# Designing a minibinder against a Priestia STAS domain

The target was a STAS domain-containing protein from Priestia, possibly just one domain of it.

Target sequence: MLIEKGISVLPLIGTLNERRIKMLYNSFTSRNTSSKDRYLILDVSGLAQFNDSFGRDILNIYNWLKLMGTQLVLTGISPNMAIHMSTIEDDMSFILVYQNIKDALPKLRL

Its binding site included a helical stretch with P79, A82, I83, M85 and S86, strand residues V97 and Y98, loop residues I77, M92 and Q99, and a helix carrying K102, D103 and K107.

Starting binder: MAAERLAELLDAGDMEGATRLMAEAKESDDREEFREAREVGIRFIREGRFKKKIPAVGFIQLLAEDDEELEELQREADEILEAR

Modelled complex:
Amino acid sequence: MLIEKGISVLPLIGTLNERRIKMLYNSFTSRNTSSKDRYLILDVSGLAQFNDSFGRDILNIYNWLKLMGTQLVLTGISPNMAIHMSTIEDDMSFILVYQNIKDALPKLRL
Amino acid sequence: MAAERLAELLDAGDMEGATRLMAEAKESDDREEFREAREVGIRFIREGRFKKKIPAVGFIQLLAEDDEELEELQREADEILEAR
Repeated sequence: MLIEKGISVLPLIGTLNERRIKMLYNSFTSRNTSSKDRYLILDVSGLAQFNDSFGRDILNIYNWLKLMGTQLVLTGISPNMAIHMSTIEDDMSFILVYQNIKDALPKLRL
Repeated sequence: MAAERLAELLDAGDMEGATRLMAEAKESDDREEFREAREVGIRFIREGRFKKKIPAVGFIQLLAEDDEELEELQREADEILEAR
């Protein structure tokens, strides 16, 4: 969903599993070939459950969007998600993180 | 007491343990224990003792009692990270 020029929002709702991850990859490929977003806000506040691969999946999405020239922005990370992501050895400091979409948007417009 | 245990975990850099303990305190019936632990956690954030943003984002959500406080604590953490 395009919020404004160069910024899109993708809310994830429900359960994140392997099938949904594959659907996300297909969606990103199709979207980036037809639009040139500078930022994609991936809002995870609506995820009820996630598996042990959550942090790795986020890194893979980040790297993939980076190849397309799009910066991944995460919003809505829960304490449990943060715990899972803290166990990942890879440096995640390059991923922009904000509490919610309202907080992220003003920062991305600068 | 939860506050003392939280301080020990934070001093050790154990953000995973600190986050789990703070979540337990928040879900408990002991409001005084939660308030005491919350004060320790807020001081940790404001003193800039955290290292990485993602663990801090998750931890701050357990400290804040409303949206205004959440925004304030996150803004303070962001300012600290930008100053490094």

This 84-residue minibinder met the site with helices 2, 4 and 5. All structures were computer models, and their effects on binding were predicted rather than measured. Each variant was compared with the parent sequence, meaning the best design up to that point. Changes always refer to binder residues.

## 1. E71D

E71D was predicted to enhance affinity. In helix 5, the glutamate had formed a salt bridge with target K102. Aspartate kept it, despite lying near the like charge of target D103. The shorter side chain may have held the bridge with less flexibility to lose. E71D entered the parent sequence.

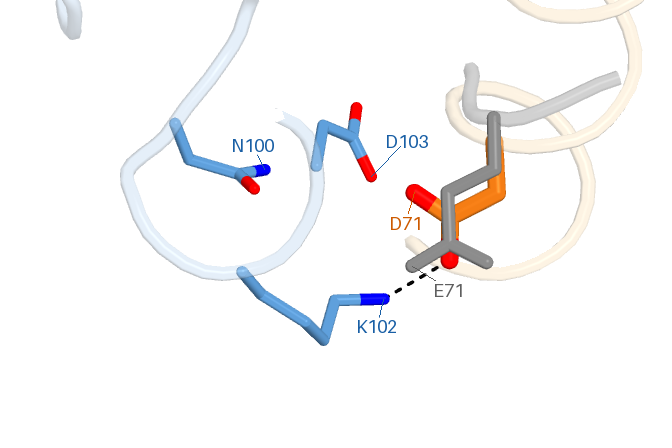
E71D beside target N100, K102 and D103, with the old side chain in gray, the new one in orange and target residues in blue. Each close-up shows one of several predicted models, with close polar atoms joined by dashes; the text follows the consensus of the predictions, so the two can differ.

## 2. E16K

For E16K, the model expected binding to fall. Both glutamate and lysine rested against target I83 from helix 2. The charge was reversed but the contact survived, so the contacts left the decline unexplained. E16 stayed.

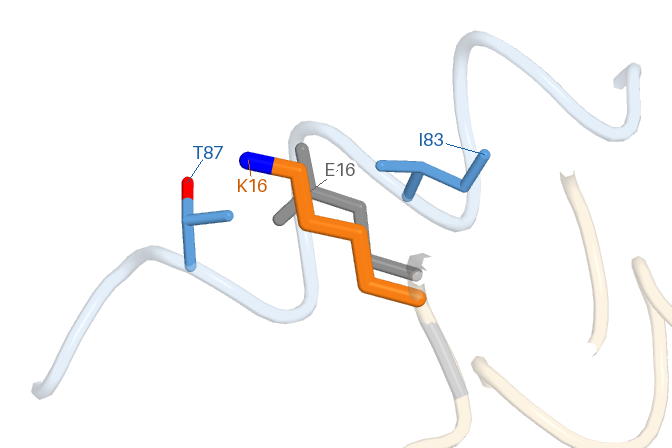
E16K with target I83 and T87.

## 3. I54V

The prediction was that I54V greatly weakened binding. From helix 4, isoleucine had reached target A82, M85 and V97. Valine, one carbon smaller, reached only M85, and binder T19 also lost touch with target P79. Apparently this hydrophobic patch needed isoleucine's particular fit, and I54 was retained.

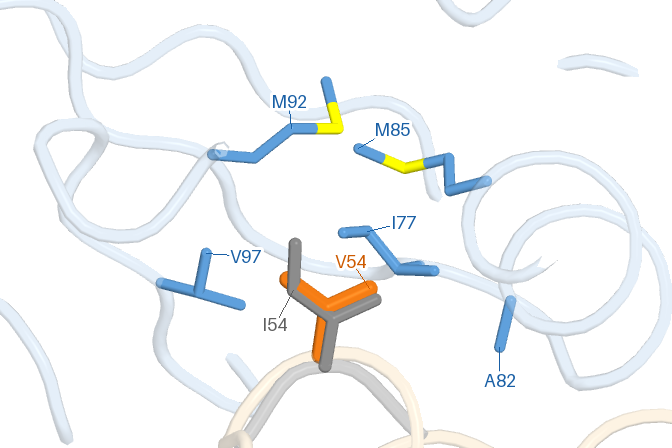
I54V among target I77, A82, M85, M92 and V97.

## 4. P55S

P55S came out as strongly affinity-reducing in the model. This helix 4 proline only grazed target A82 and S86, and serine grazed S86 alone. Elsewhere, binder T19 left target P79, and binder V57 lost its backbone hydrogen bond to target Q99. Proline's rigid ring may have positioned its neighbours, so even a lightly contacting residue could matter. P55 remained.

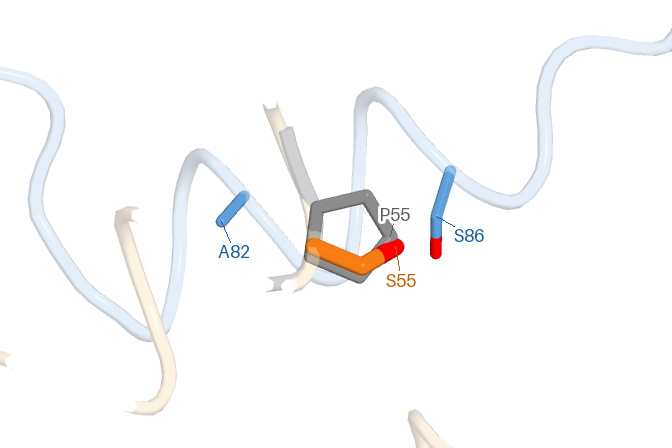
P55S near target A82 and S86.

## 5. Q74N

For Q74N, binding was expected to hold about level. In helix 5, glutamine had both hydrogen-bonded to target Q99 and lain against it. The shorter asparagine kept only the hydrogen bond, while binder V57 gained contact with Q99. Keeping an amide partner for Q99 seemed sufficient, but with no clear gain the parent sequence kept Q74.

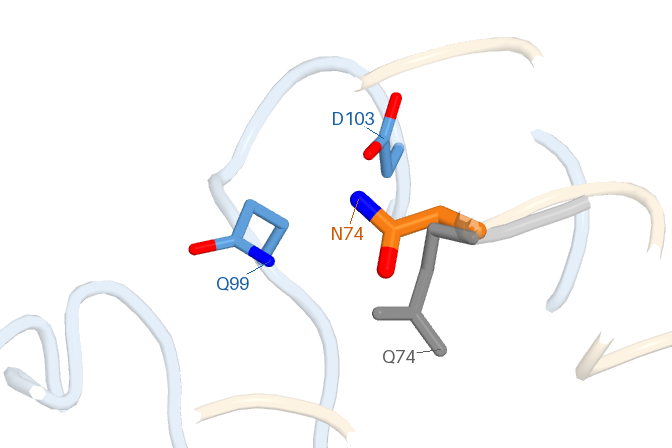
Q74N with target Q99 and D103.

## 6. E82K

The calculation suggested that E82K sharply weakened binding. The helix 5 glutamate had been in marginal contact with target K107, and with lysine the complex could not be modelled reliably. A positive charge facing another lysine was a plausible cause. The change was discarded.

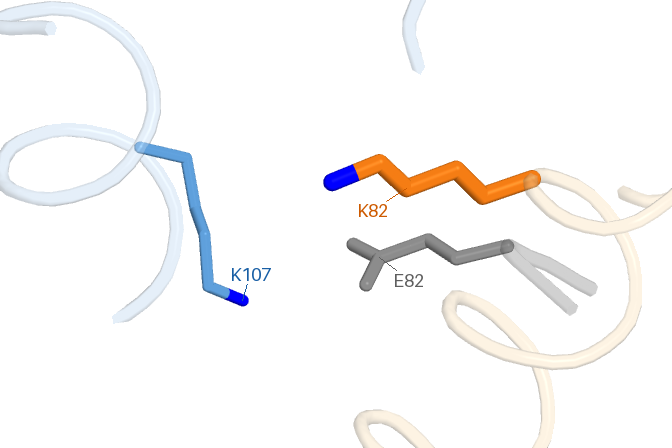
E82K near target K107.

## 7. L62A

L62A was predicted to be severely affinity-reducing. Leucine in helix 4 had sat against the ring of target P79, whereas the alanine variant yielded no trustworthy binding arrangement. A lone methyl group probably could not cover that nonpolar surface. L62 stayed.

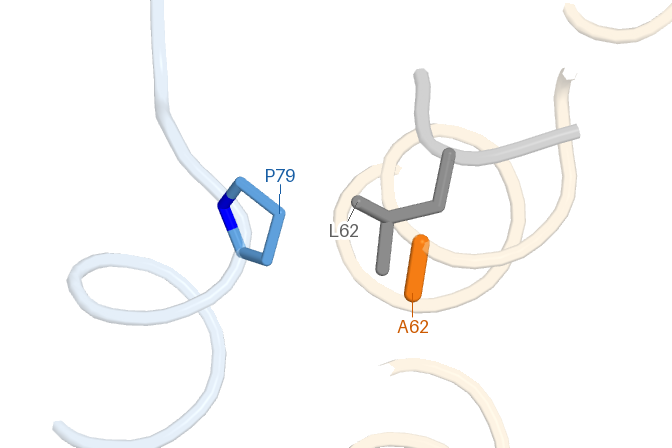
L62A beside target P79.

## 8. I54A, L70V and D71E

For I54A, L70V and D71E together, the model expected binding to fall steeply. In the parent sequence, I54 met target A82, M85 and V97, while helix 5 set L70 against target Q99 and D71 against target K102. The variant's placement was uncertain. It shrank two hydrophobic side chains and undid the earlier gain at position 71, so blame could not be apportioned. None of the changes was kept.

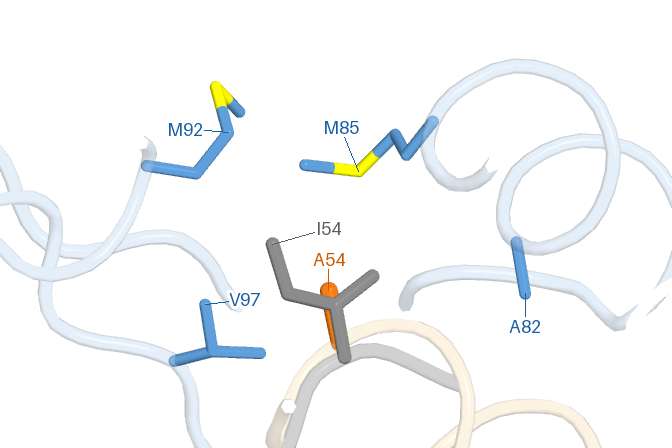
I54A with target A82, M85, M92 and V97.

## 9. R20F, I54L and L70E

The forecast was that R20F, I54L and L70E jointly made binding much weaker. Binder R20 in helix 2 had leaned on target I83, I54 on the hydrophobic patch, and L70 on target Q99. No dependable complex emerged to show how the aromatic ring, altered branching or added charge fitted. This variant could not separate their effects, and it was dropped.

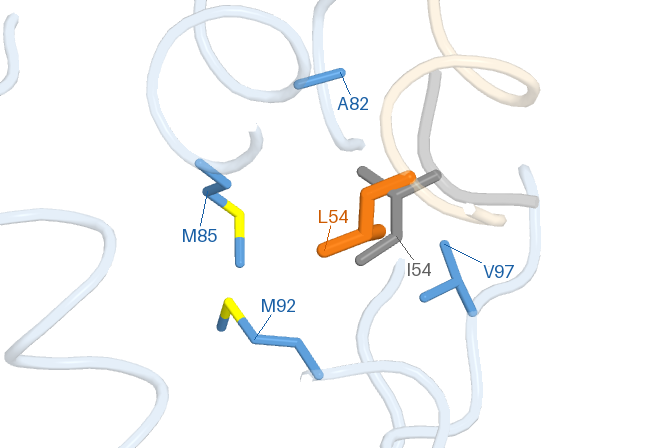
I54L with target A82, M85, M92 and V97.

## 10. V57F

V57F was computed to reduce affinity. In helix 4, valine had touched target V97 and made a backbone hydrogen bond to target Q99. Phenylalanine reached both V97 and Y98, and binder P55 settled against target S86. However, the bond to Q99 disappeared, as did binder K53's hydrogen bond to the V97 backbone and binder T19's contact with target P79. The bulky ring probably shifted the binder, costing more than it added. V57 remained.

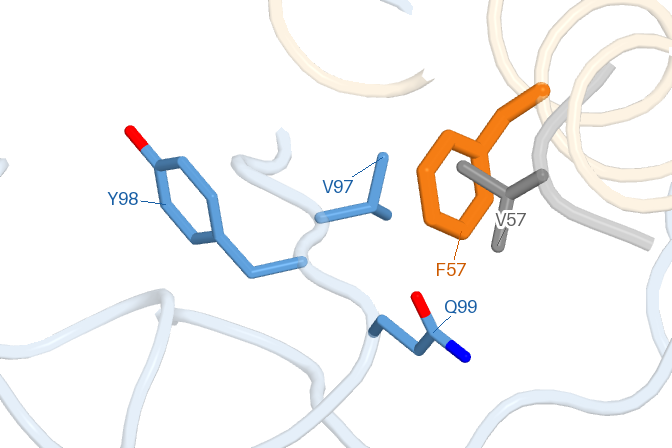
V57F beside target V97, Y98 and Q99.

## 11. T19D

For T19D, the model anticipated a large drop in binding. Threonine in helix 2 had nestled against target P79 and I83, but the aspartate variant could not be placed with confidence. A carboxylate is costly to strip of water, and these nonpolar residues likely offered no compensation. T19 was retained.

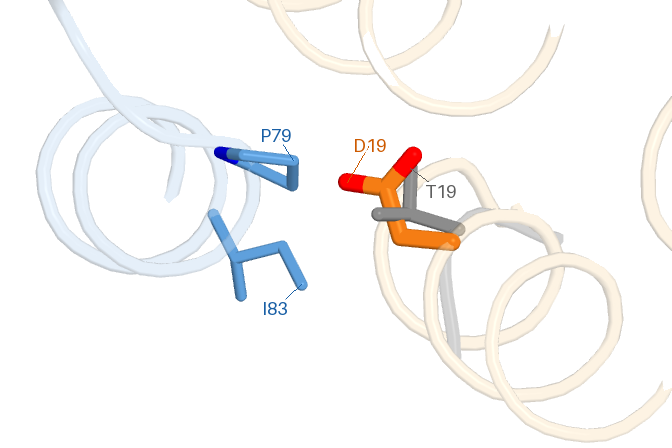
T19D, laid onto the parent sequence's pose, with target P79 and I83.

## 12. I54L

The prediction was that I54L alone greatly weakened binding. Isoleucine's contacts with target A82, M85 and V97 gave way to an unreliable model of the complex. Leucine has the same atoms but branches farther from the backbone. Together with the valine result, this suggested that the patch required a specific shape as well as hydrophobicity. I54 stayed.

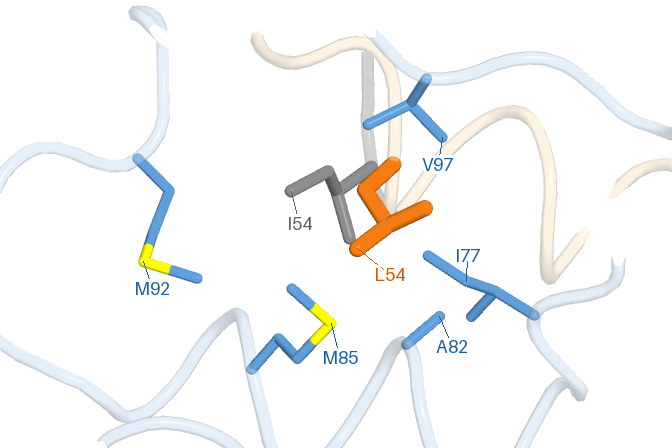
I54L, laid onto the parent sequence's pose, among target I77, A82, M85, M92 and V97.

## 13. D78E

D78E registered as strongly affinity-reducing in the calculation. Both acids formed a salt bridge from helix 5 to target K107, and glutamate also touched target Y98. Binder K53 and P55 gained contact with target V97 and S86 respectively, while binder T19 lost target P79. The longer side chain may have nudged the interface, though the contacts did not explain so large a decline. D78 was kept.

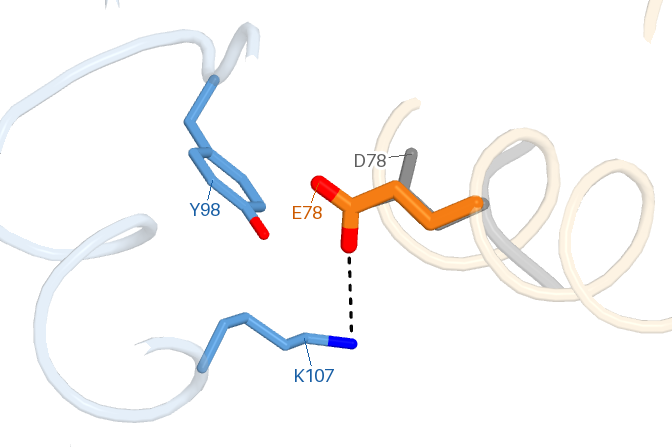
D78E with target Y98 and K107.

## 14. E16D

For E16D, binding was expected to fall. Aspartate preserved the contact with target I83 and added a hydrogen bond to target S86, so the contacts gave no clear reason. Perhaps a charge held closer to I83, or aspartate's poor helix propensity, outweighed the new bond. E16 again remained.

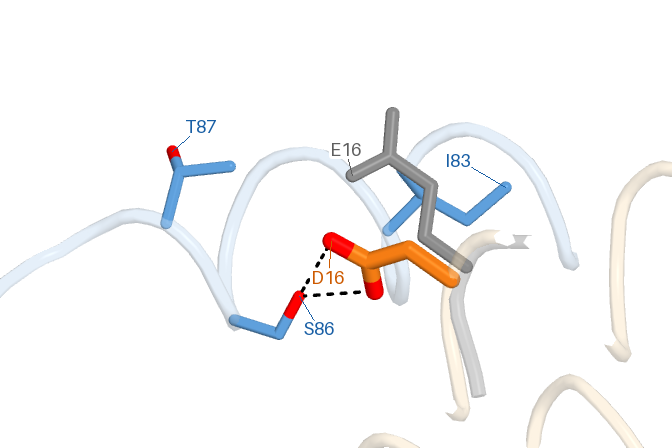
E16D near target I83, S86 and T87.

## 15. I60V

The calculation suggested that I60V strengthened binding. Isoleucine and valine each only brushed target Q99 from helix 4, so no new contact accounted for the gain. The smaller side chain may have helped the binder's own helices settle. I60V joined the parent sequence.

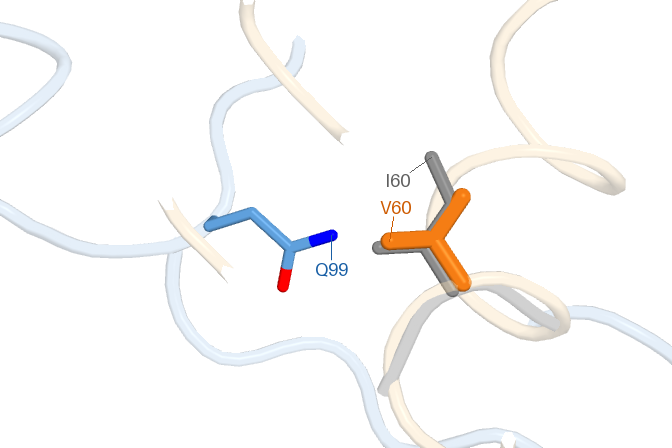
I60V near target Q99.

## 16. E16V, A56V and L70Q

Together, E16V, A56V and L70Q were predicted to enhance affinity. Valine at position 16 kept the contact with target I83, now pairing two nonpolar side chains. Position 56, in helix 4, had no consistent target contact before or after. Glutamine at position 70 lay against target Q99 as leucine had, and added a hydrogen bond to it. The changes at 16 and 70 made chemical sense, but no change was tested alone, so credit belonged to the set. All three were carried forward.

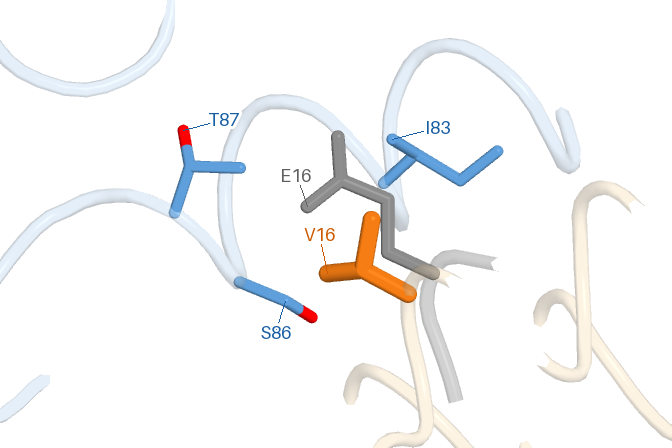
E16V with target I83, S86 and T87.

## 17. P55K, G58I and E82Q

For P55K, G58I and E82Q combined, the model expected much poorer binding. In the parent sequence, P55 skimmed target S86, G58 in helix 4 lay just within reach of target P79 and A82, and E82 formed a salt bridge with target K107. The variant gave no credible complex. Losing proline's rigidity, crowding the space beside glycine and neutralizing the acid could each have contributed. The set was discarded.

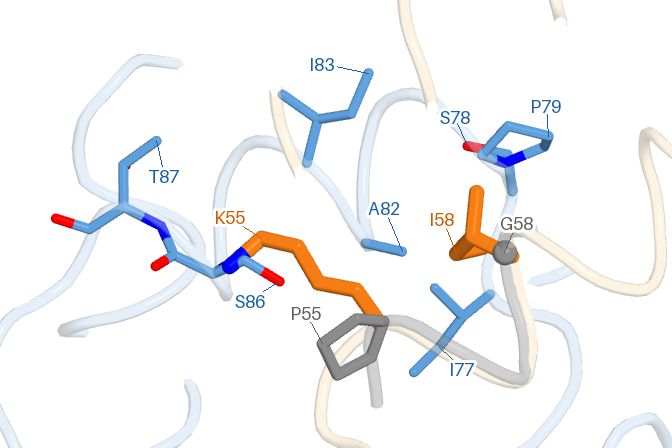
G58I and P55K, laid onto the parent sequence's pose, with target I77, S78, P79, A82, I83, S86 and T87.

## 18. Q74K

The forecast was that Q74K sharply weakened binding. Lysine still touched target Q99 but lost glutamine's hydrogen bond. Binder Q70 also lost its hold on Q99, and binder D71 its salt bridge with target K102, although binder I54 gained target M92. Since asparagine had been tolerated, this polar cluster seemed to need a neutral amide at position 74. Q74 stayed.

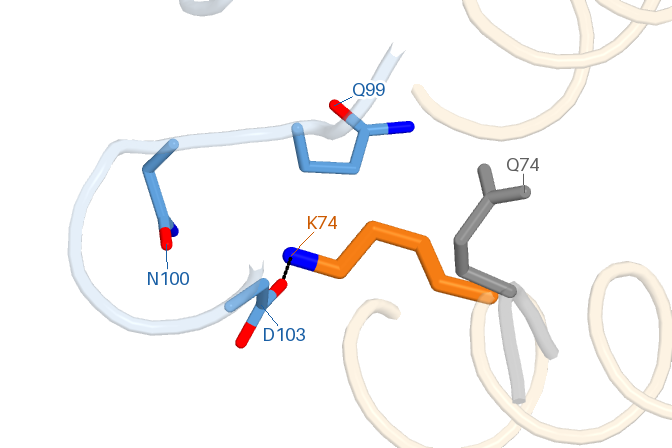
Q74K beside target Q99, N100 and D103.

## The resulting design

The best design was variant 16, carrying E16V, A56V, I60V, L70Q and E71D. It was predicted to bind far better than the starting binder, with a confidently modelled interface.

Its sequence: MAAERLAELLDAGDMVGATRLMAEAKESDDREEFREAREVGIRFIREGRFKKKIPVVGFVQLLAEDDEEQDELQREADEILEAR

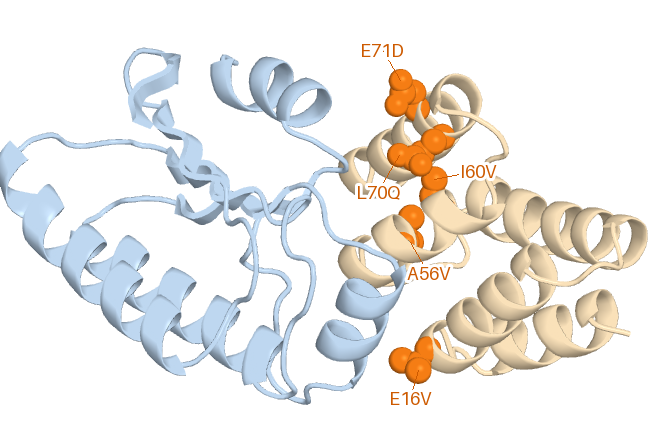
The whole final complex, with the target in pale blue, the binder in pale orange and side chains that differ from the start as orange spheres.

## What this target wanted

The predictions favored a closely fitted hydrophobic centre: binder I54 against target A82, M85 and V97, and binder L62 against target P79. Binder V16, T19 and R20 covered target I83, with uncharged threonine preferred over aspartate at 19. Compact V57 suited target V97, preserving its own backbone hydrogen bond to target Q99 and binder K53's to the V97 backbone. Proline at 55 and valine at 60 were favored despite little direct contact.

On the polar side, the models favored amides around target Q99, supplied by binder Q61, Q70 and Q74, with Q61 also hydrogen-bonding to the target I77 backbone. Acids suited the target's lysines: binder D71 for K102, and binder D78 and E82 for K107.

The predictions argued against reshaping I54, shrinking L62, putting a large ring at 57, placing lysine at 16, 74 or 82 or aspartate at 16 or 19, and lengthening the acid at 71 or 78. Added contacts alone were a poor guide, since several variants gained them and still lost predicted affinity.